A histidine on a helix, with an alanine and a serine on either side, marks this site on HsaB, the reductase subunit of a flavin-dependent monooxygenase from Streptomycetaceae. The binder is a 118-residue nanobody. All structures are predicted, and each outcome comes from comparing computed interfaces, with nothing measured experimentally.

Target sequence: MAVDTNRFREFFGSFPTAVAIVTALDERNEPRGFTCNALTAVSAEPPLLSVCVDRRSQTLPALAHSGAFVVHVLAEGAQEASELFAGKSERKFAGRGWKPSSVAQGAPVLADIALAYAECSVVQRVEAGDHWIYIARVDGAAVFPRRPLLYHQRHYRVWSPAGQLTTLAR

Starting nanobody: QVQLVESGGGLVQPGGSLRLSCAASGFTLSQYYINWYRQVPGQGLEWVTSIFRDGSTIYADSVKGRFTVSRDNPKSTVSLQMNSLKPEDTGVYYCMALTTRRGIERHWGQGTQVTVSS

The predicted pose of the binder on its target:
Amino acid sequence: MAVDTNRFREFFGSFPTAVAIVTALDERNEPRGFTCNALTAVSAEPPLLSVCVDRRSQTLPALAHSGAFVVHVLAEGAQEASELFAGKSERKFAGRGWKPSSVAQGAPVLADIALAYAECSVVQRVEAGDHWIYIARVDGAAVFPRRPLLYHQRHYRVWSPAGQLTTLAR
Amino acid sequence: QVQLVESGGGLVQPGGSLRLSCAASGFTLSQYYINWYRQVPGQGLEWVTSIFRDGSTIYADSVKGRFTVSRDNPKSTVSLQMNSLKPEDTGVYYCMALTTRRGIERHWGQGTQVTVSS
């Protein structure tokens, strides 16, 4: 007997996560993207990760077309971008600077909101209930000295490392 | 030489059916993802459906329940069964084969015309 939806959501609400945005370029060279928190390291050799994509995501056609994407681990201060990409707005990229990835078939790189990003090629898709599990090879990556945007109990949080509350020197 | 050729297009009345075929030569089709697109005159390319290496499928909302994509790897073909056709389905239909095994490779067909008109 499977748990009901409320208990399932209660369990995962207790699990603090980073927040990610996945981007891809569609067949008309238009940027597409969505917010997710189901990012997992799969393998170091070869370098593989997974992301989960809702079966109803408007980004699925772009993933199917390009076979490539960029996943961004969001930095502190990117809450508004996280909320925008979680919805179905036609204006997710309006007024937003981005660079096409030369490694991931032109997928948008949103470096200004990222703690880190990975440029990926899709290796495998697995249908799993109301989502697809996308397994992808990491072909490029960048990491920045920024604090993460966190999500826990339906709230955005910031990590404050211990010992940084000194009032001397500086 | 790598080739991908669509066939099965034509003129059909609204509510009718057509079966498109996409035939591959010069590569092993079973190793590729297959996408179908259509181009309506005066508009850009529109994604229609995809069939993956494991046989799983996804469809554009505009064609769900009316179109069915399937693959026959022994015959090196992918088929698109198009039922309950509407004038809005008129366009040139293209198949595209995609692989990411050694970098991203795409092969496009030349297209086949579908016209849905009284």
């Amino acid at each position: 007997m499977a748990v009901d939806t409320n208990r399932f959501r209660e369990f995962f609400g207790s699990f603090p996560t980073a927040v990610a945005i996945v981007t891809a370029l569609d067949e008309r060279n238009e940027p597409r993207g969505f917010t997710c928190n189901a990012l997992t390291a799969v393998s170091a050799e070869p370098p593989l990760l997974s992301v989960c994509v809702d079966r109803r995501s408007q980004t699925l056609p772009a993933l199917a077309h390009s076979g490539a994407f960029v996943v961004h681990v969001l930095a502190e201060g990117a809450q508004e971008a996280s909320e925008l990409f979680a919805g179905k707005s036609e204006r997710k990229f309006a007024g937003r600077g981005w660079k096409p990835s030369s490694v991931a078939q032109g997928a948008p790189v949103l470096a200004d909101i990222a703690l880190a990003y990975a440029e990926c090629s899709v290796v495998q898709r697995v249908e799993a209930g109301d989502h697809w599990i996308y397994i992808a090879r990491v072909d490029g990556a960048a990491v920045f000295p920024r604090r993460p945007l966190l999500y826990h109990q339906r709230h955005y949080r910031v990590w404050s490392p211990a010992g940084q509350l000194t009032t001397l020197a500086r | 030489q790598v080739q991908l050729v669509e066939s099965g297009g034509g003129l059909v009345q609204p509510g009718g059916s057509l079966r498109l075929s996409c035939a591959a030569s010069g590569f092993t089709l079973s190793q590729y993802y297959i996408n179908w697109y259509r181009q309506v005159p005066g508009q850009g390319l529109e994604w229609v459906t995809s069939i993956f290496r494991d046989g799983s499928t996804i469809y554009a909302d505009s064609v769900k329940g009316r179109f069915t994509v399937s693959r026959d790897n022994p015959k090196s073909t992918v088929s698109l069964q198009m039922n309950s056709l509407k004038p809005e389905d008129t366009g040139v239909y293209y198949c595209m084969a995609l692989t990411t095994r050694r970098g991203i490779e795409r092969h496009w067909g030349q297209g086949t015309q579908v016209t849905v008109s009284s």

Numbering is sequential along each chain. Mutations are always in the nanobody, and each candidate is built on and compared with the parent sequence, the best design so far.

At the outset, nanobody framework residues Tyr37 and Trp108 lie against target His65, while Leu45 and Trp47 meet the target loop carrying Glu27 and Arg28. CDR1 and CDR3 make hydrogen bonds to the backbone of the target's helix and a nearby strand. CDR2 reaches target Leu60, Val123, Arg125 and Trp132.

Candidate 1 carries Asn35Tyr, and the modelled interface deteriorates sharply. In the parent sequence, this CDR1 asparagine hydrogen-bonds to the backbone of target Ala64, whereas the mutant has no reliable binding pose. A phenol ring is probably too long to replace a short amide so near the helix.

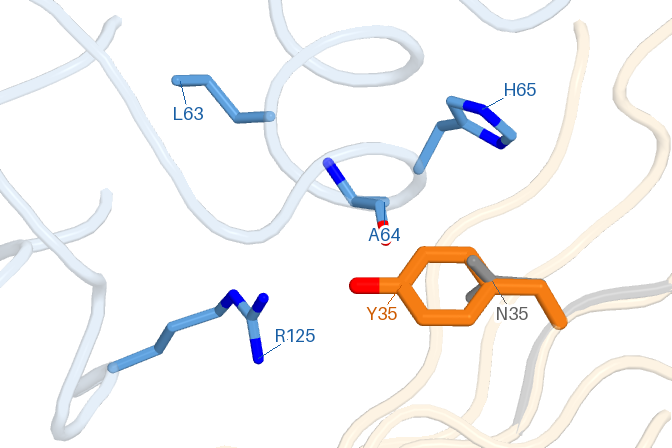
Asn35Tyr is overlaid on the parent pose by target Ala64 and His65, with the old side chain gray, the new one orange and target residues blue. These views use one predicted model apiece and draw its polar contacts as dashes; the text follows the consensus of the predictions, so the two can differ.

Candidate 2, Thr28Ile/Gln31Leu/Leu98Asn/Arg102Asp, also brings a large deterioration. Of the replaced residues, only CDR3 Leu98 reaches the target, grazing Ala64 through Gly67. Making it polar could be costly, as could reversing the charge at 102, but the effects cannot be separated.

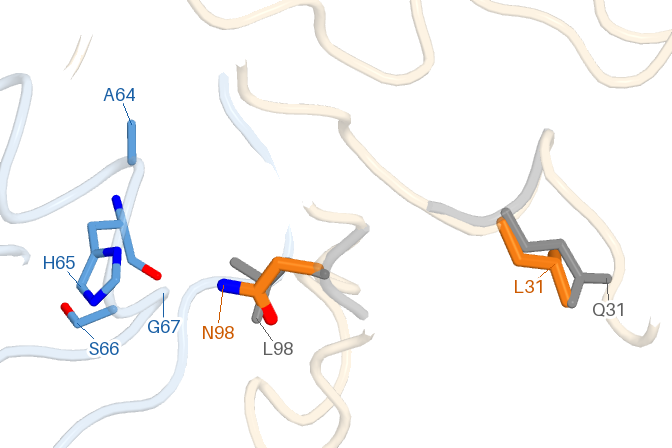
Leu98Asn and Gln31Leu are overlaid on the parent pose, with target Ala64 through Gly67.

With Tyr33Arg/Gly103Trp/Ile104Gly/Arg106Pro, candidate 3 deteriorates severely and cannot be placed with confidence. In the parent, Tyr33 hydrogen-bonds to the backbone of target Val123, Ile104 rests on target Gln105, and Arg106 bonds to Gln105 and the backbone of His65 and Ser66. All are replaced at once, while a bulky ring arrives near target Arg137, so no single cause stands out.

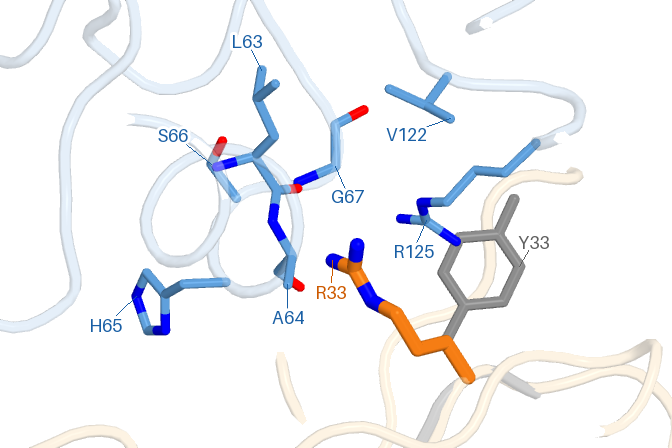
Tyr33Arg is overlaid on the parent pose near target Ala64, Val122 and Arg125.

Candidate 4 introduces Thr28Ile/Ile34Val/Ser56Thr/Arg106Lys, and the modelled interface improves. Lys106 keeps the hydrogen bond to the backbone of target His65 and lies against Ser66, giving up arginine's bonds to Ser66 and Gln105. Nanobody Leu98 now packs against target Gly67, and Ile104 against Ala68, suggesting that CDR3 sits closer. Position 56 trades contact with target Trp132 for a light touch on Arg125, while 28 and 34 have no consistent contact. The credit belongs to the set, which becomes the parent sequence.

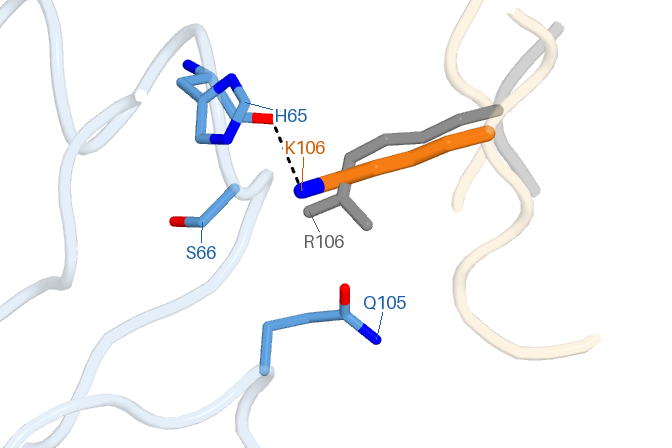
Arg106Lys is shown with target His65, Ser66 and Gln105.

Ser50Asp, in candidate 5, causes a steep deterioration. This CDR2 serine only brushes target Ala64, yet the aspartate variant has no dependable pose. A larger, charged group may be hard to accommodate beside the alanine's methyl.

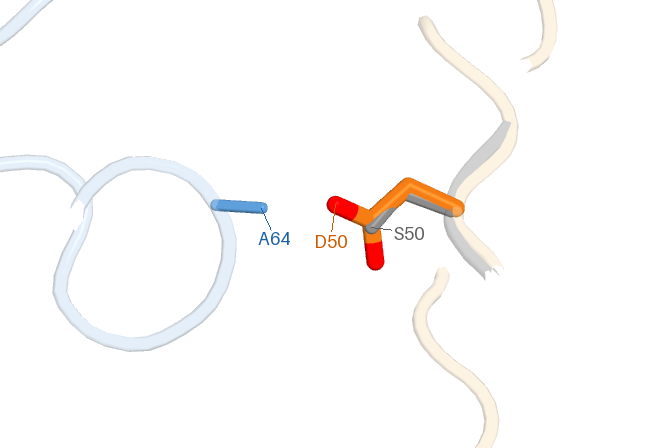
Ser50Asp is overlaid on the parent pose beside target Ala64.

In candidate 6, Phe52Gln makes the modelled interface deteriorate greatly. CDR2 Phe52 lies against target Arg125, and an aromatic face is a good partner for arginine's flat, charged side chain. A flexible amide presumably cannot supply that surface.

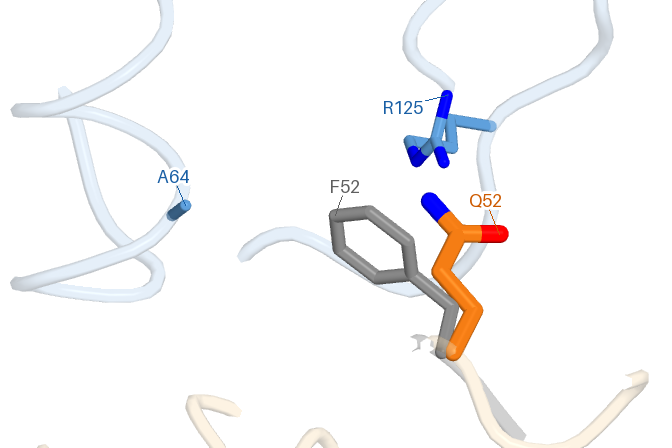
Phe52Gln is overlaid on the parent pose with target Ala64 and Arg125.

Candidate 7 combines Ser50Asn/Phe52Ile/Thr57Val/Leu98Thr, and the deterioration is again large. It enlarges residue 50 near target Ala64, removes the ring from Arg125 and shortens the side chain covering Gly67. Any of these could contribute, while Thr57 has no regular contact to lose.

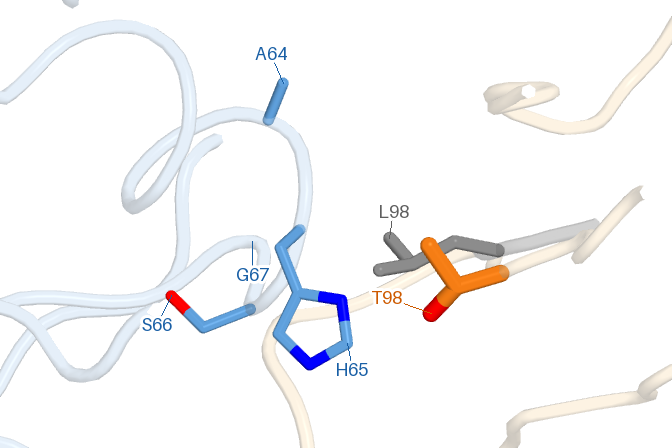
Leu98Thr is overlaid on the parent pose along target Ala64 through Gly67.

Arg102Gly stands alone in candidate 8, where the modelled interface deteriorates drastically. This CDR3 arginine makes no persistent contact with the target, so contacts do not explain the result. Glycine may leave the loop too flexible.

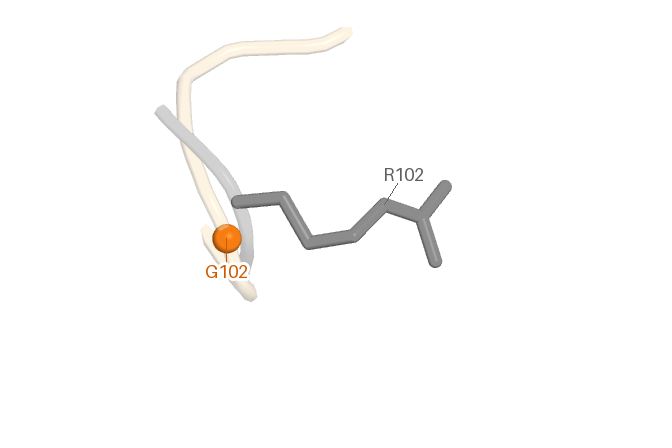
Arg102Gly is shown with no target residue near enough to draw.

Candidate 9 carries Leu29Phe, which improves the modelled interface and joins the parent sequence. Neither side chain consistently touches the target. Position 29 commonly points into the nanobody core, so the ring may support CDR1 from within, though this is conjecture.

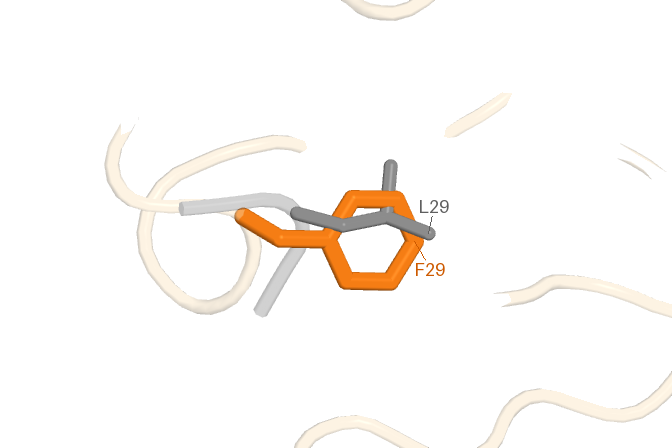
Leu29Phe is shown with no target residue in range.

With Phe52Met in candidate 10, the modelled interface deteriorates heavily. Methionine is hydrophobic, but no credible pose remains once it replaces the ring on target Arg125. Taken with the glutamine and isoleucine variants, this suggests that aromatic shape matters here.

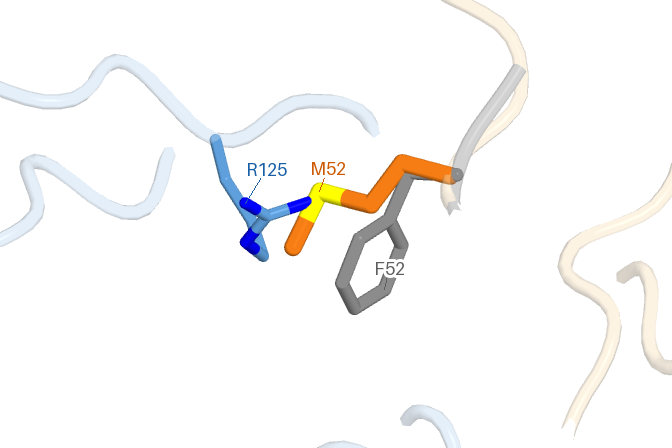
Phe52Met is overlaid on the parent pose next to target Arg125.

Candidate 11, Ser50Arg, shows a major deterioration. A long cation replaces the small serine by target Ala64, and the complex is no longer confidently predicted. Since both charges fare badly here, limited room is a likelier cause than the sign of the charge.

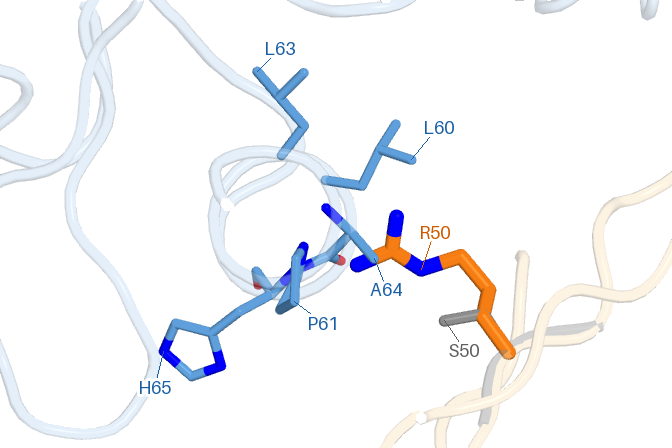
Ser50Arg is overlaid on the parent pose by target Leu60, Pro61 and Ala64.

For candidate 12, Arg53Gln, the modelled interface improves substantially. CDR2 Arg53, originally bonded to the backbone of target Val123, only skims that residue in the current parent, and Gln53 just reaches target Arg125. The clearer gain is at nanobody Tyr33, which now both packs against Arg125 and hydrogen-bonds to it. Removing a positive charge near the target arginine plausibly lets it settle against the tyrosine. The mutation is carried forward.

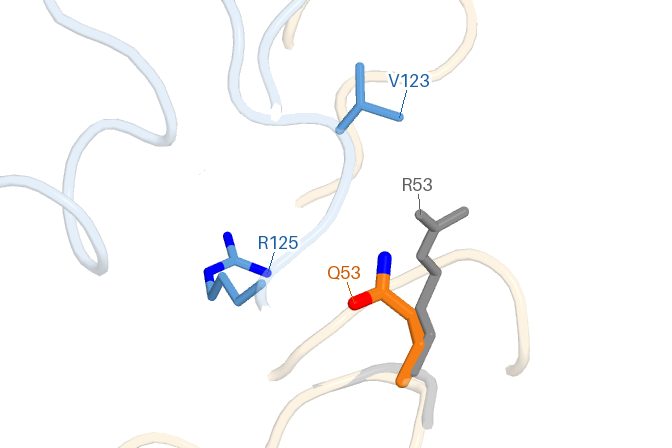
Arg53Gln is shown with target Val123 and Arg125.

Candidate 13 makes the reversion Lys106Arg, and the modelled interface deteriorates. Arginine keeps the bond to the backbone of target His65 and regains one to Gln105, but no longer lies against Ser66. Gln53 gains a hydrogen bond to target Arg125 as Tyr33 loses its own, and nanobody Trp47 and Leu98 lose their packing on Glu27 and Gly67, respectively. The broader guanidinium seems to shift the fit, which suggests that lysine contributed in candidate 4. Lys106 stays.

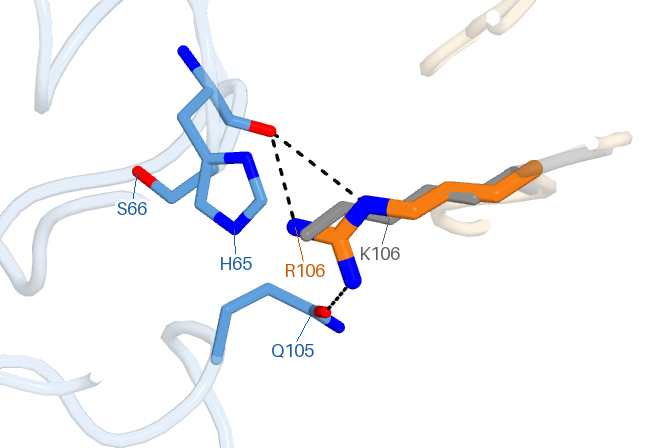
Lys106Arg is shown with target His65, Ser66 and Gln105.

Thr100Trp, in candidate 14, produces a pronounced deterioration. CDR3 Thr100 sits against target Ser121, hydrogen-bonds to the backbone of Val122 and bonds through its own backbone to Arg137. An indole lacks the hydroxyl and is probably too large for this close approach to the strand.

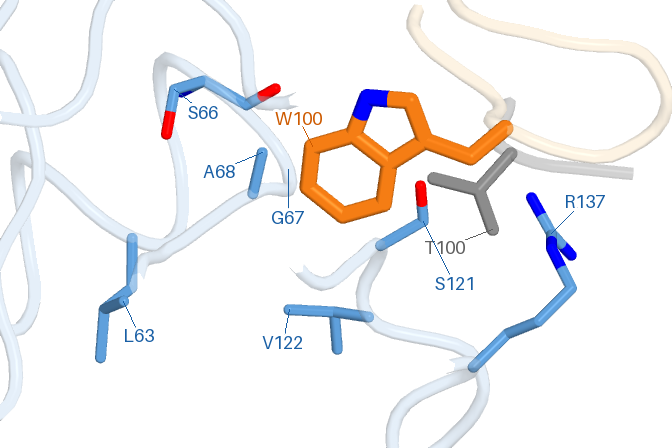
Thr100Trp is overlaid on the parent pose near target Ser121, Val122 and Arg137.

In candidate 15, Ser50Tyr, the modelled interface deteriorates strongly. Tyrosine retains a hydroxyl but brings a ring where serine only grazes target Ala64, and no trustworthy pose results. Every replacement tried here is larger than serine, consistent with crowding.

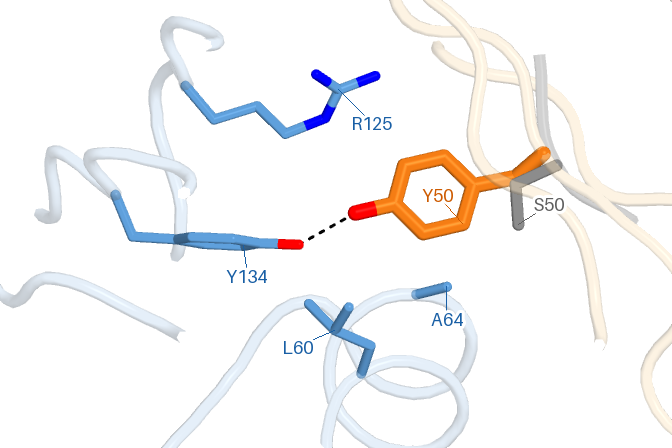
Ser50Tyr is shown with target Leu60, Ala64, Arg125 and Tyr134.

Candidate 16 carries Tyr33Asp/Asn35Tyr/Leu98Val/Ile104Leu and deteriorates markedly. Tyr33, by now packed against target Ala64 and Arg125 and hydrogen-bonded to both, loses its ring. The side chain over target Gly67 shrinks, and the one against Ala68, Gln105 and Ser121 changes shape. Asn35Tyr was already damaging alone, so the other mutations cannot be judged individually.

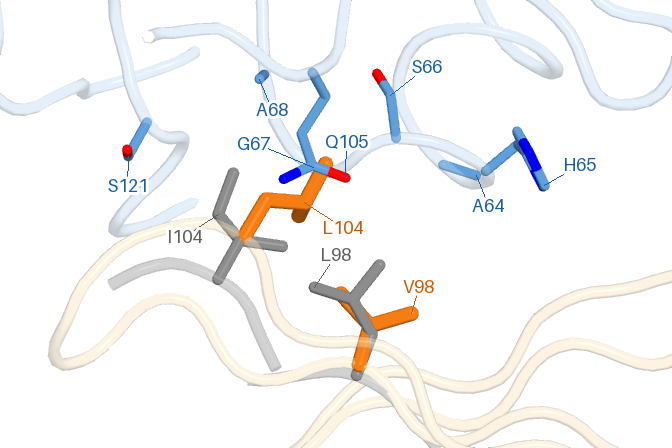
Ile104Leu and Leu98Val are overlaid on the parent pose with target Gly67, Ala68, Gln105 and Ser121.

Candidate 17 has Leu98Thr alone, and the modelled interface deteriorates by a wide margin. Leu98 covers target Gly67, which has no side chain to meet it halfway. Threonine, like the asparagine and valine tried in combination, probably offers too little hydrophobic reach.

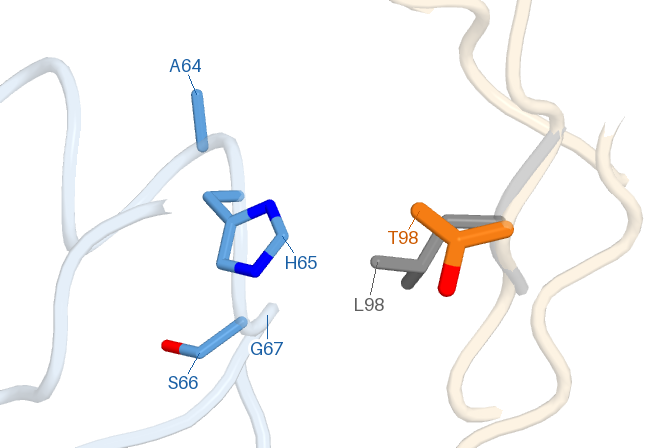
Leu98Thr is overlaid on the parent pose by target Ser66 and Gly67.

The best design is candidate 12, which carries Thr28Ile/Leu29Phe/Ile34Val/Arg53Gln/Ser56Thr/Arg106Lys. Its modelled interface is confidently predicted and greatly improved over the start.

Final nanobody: QVQLVESGGGLVQPGGSLRLSCAASGFIFSQYYVNWYRQVPGQGLEWVTSIFQDGTTIYADSVKGRFTVSRDNPKSTVSLQMNSLKPEDTGVYYCMALTTRRGIEKHWGQGTQVTVSS

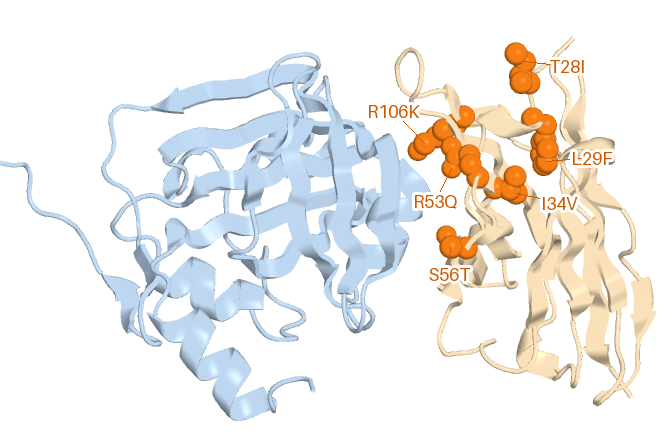
The final complex shows the target in pale blue, the nanobody in pale orange and the mutated side chains as orange spheres.

The predictions favor a binder that meets exposed target backbone with compact polar side chains: Asn35 at target Ala64 and Thr100 at Val122. Around target Arg125 they favor the aromatic rings of Tyr33 and Phe52, with neutral glutamine at 53. Along the helix end, they favor lysine over arginine at 106 and a full-length leucine at 98, with Ile104 packed nearby on target Ala68, Gln105 and Ser121. Framework Tyr37, Leu45, Trp47 and Trp108 hold target Glu27, Arg28, Pro61 and His65, and Thr56 and Ile58 cover Trp132, although these roles were not tested individually. Away from direct contact, the models prefer Phe29 and retention of Arg102. They disfavor bulky rings at 35 or 100, enlarging Ser50, losing the ring at 52 and shortening Leu98.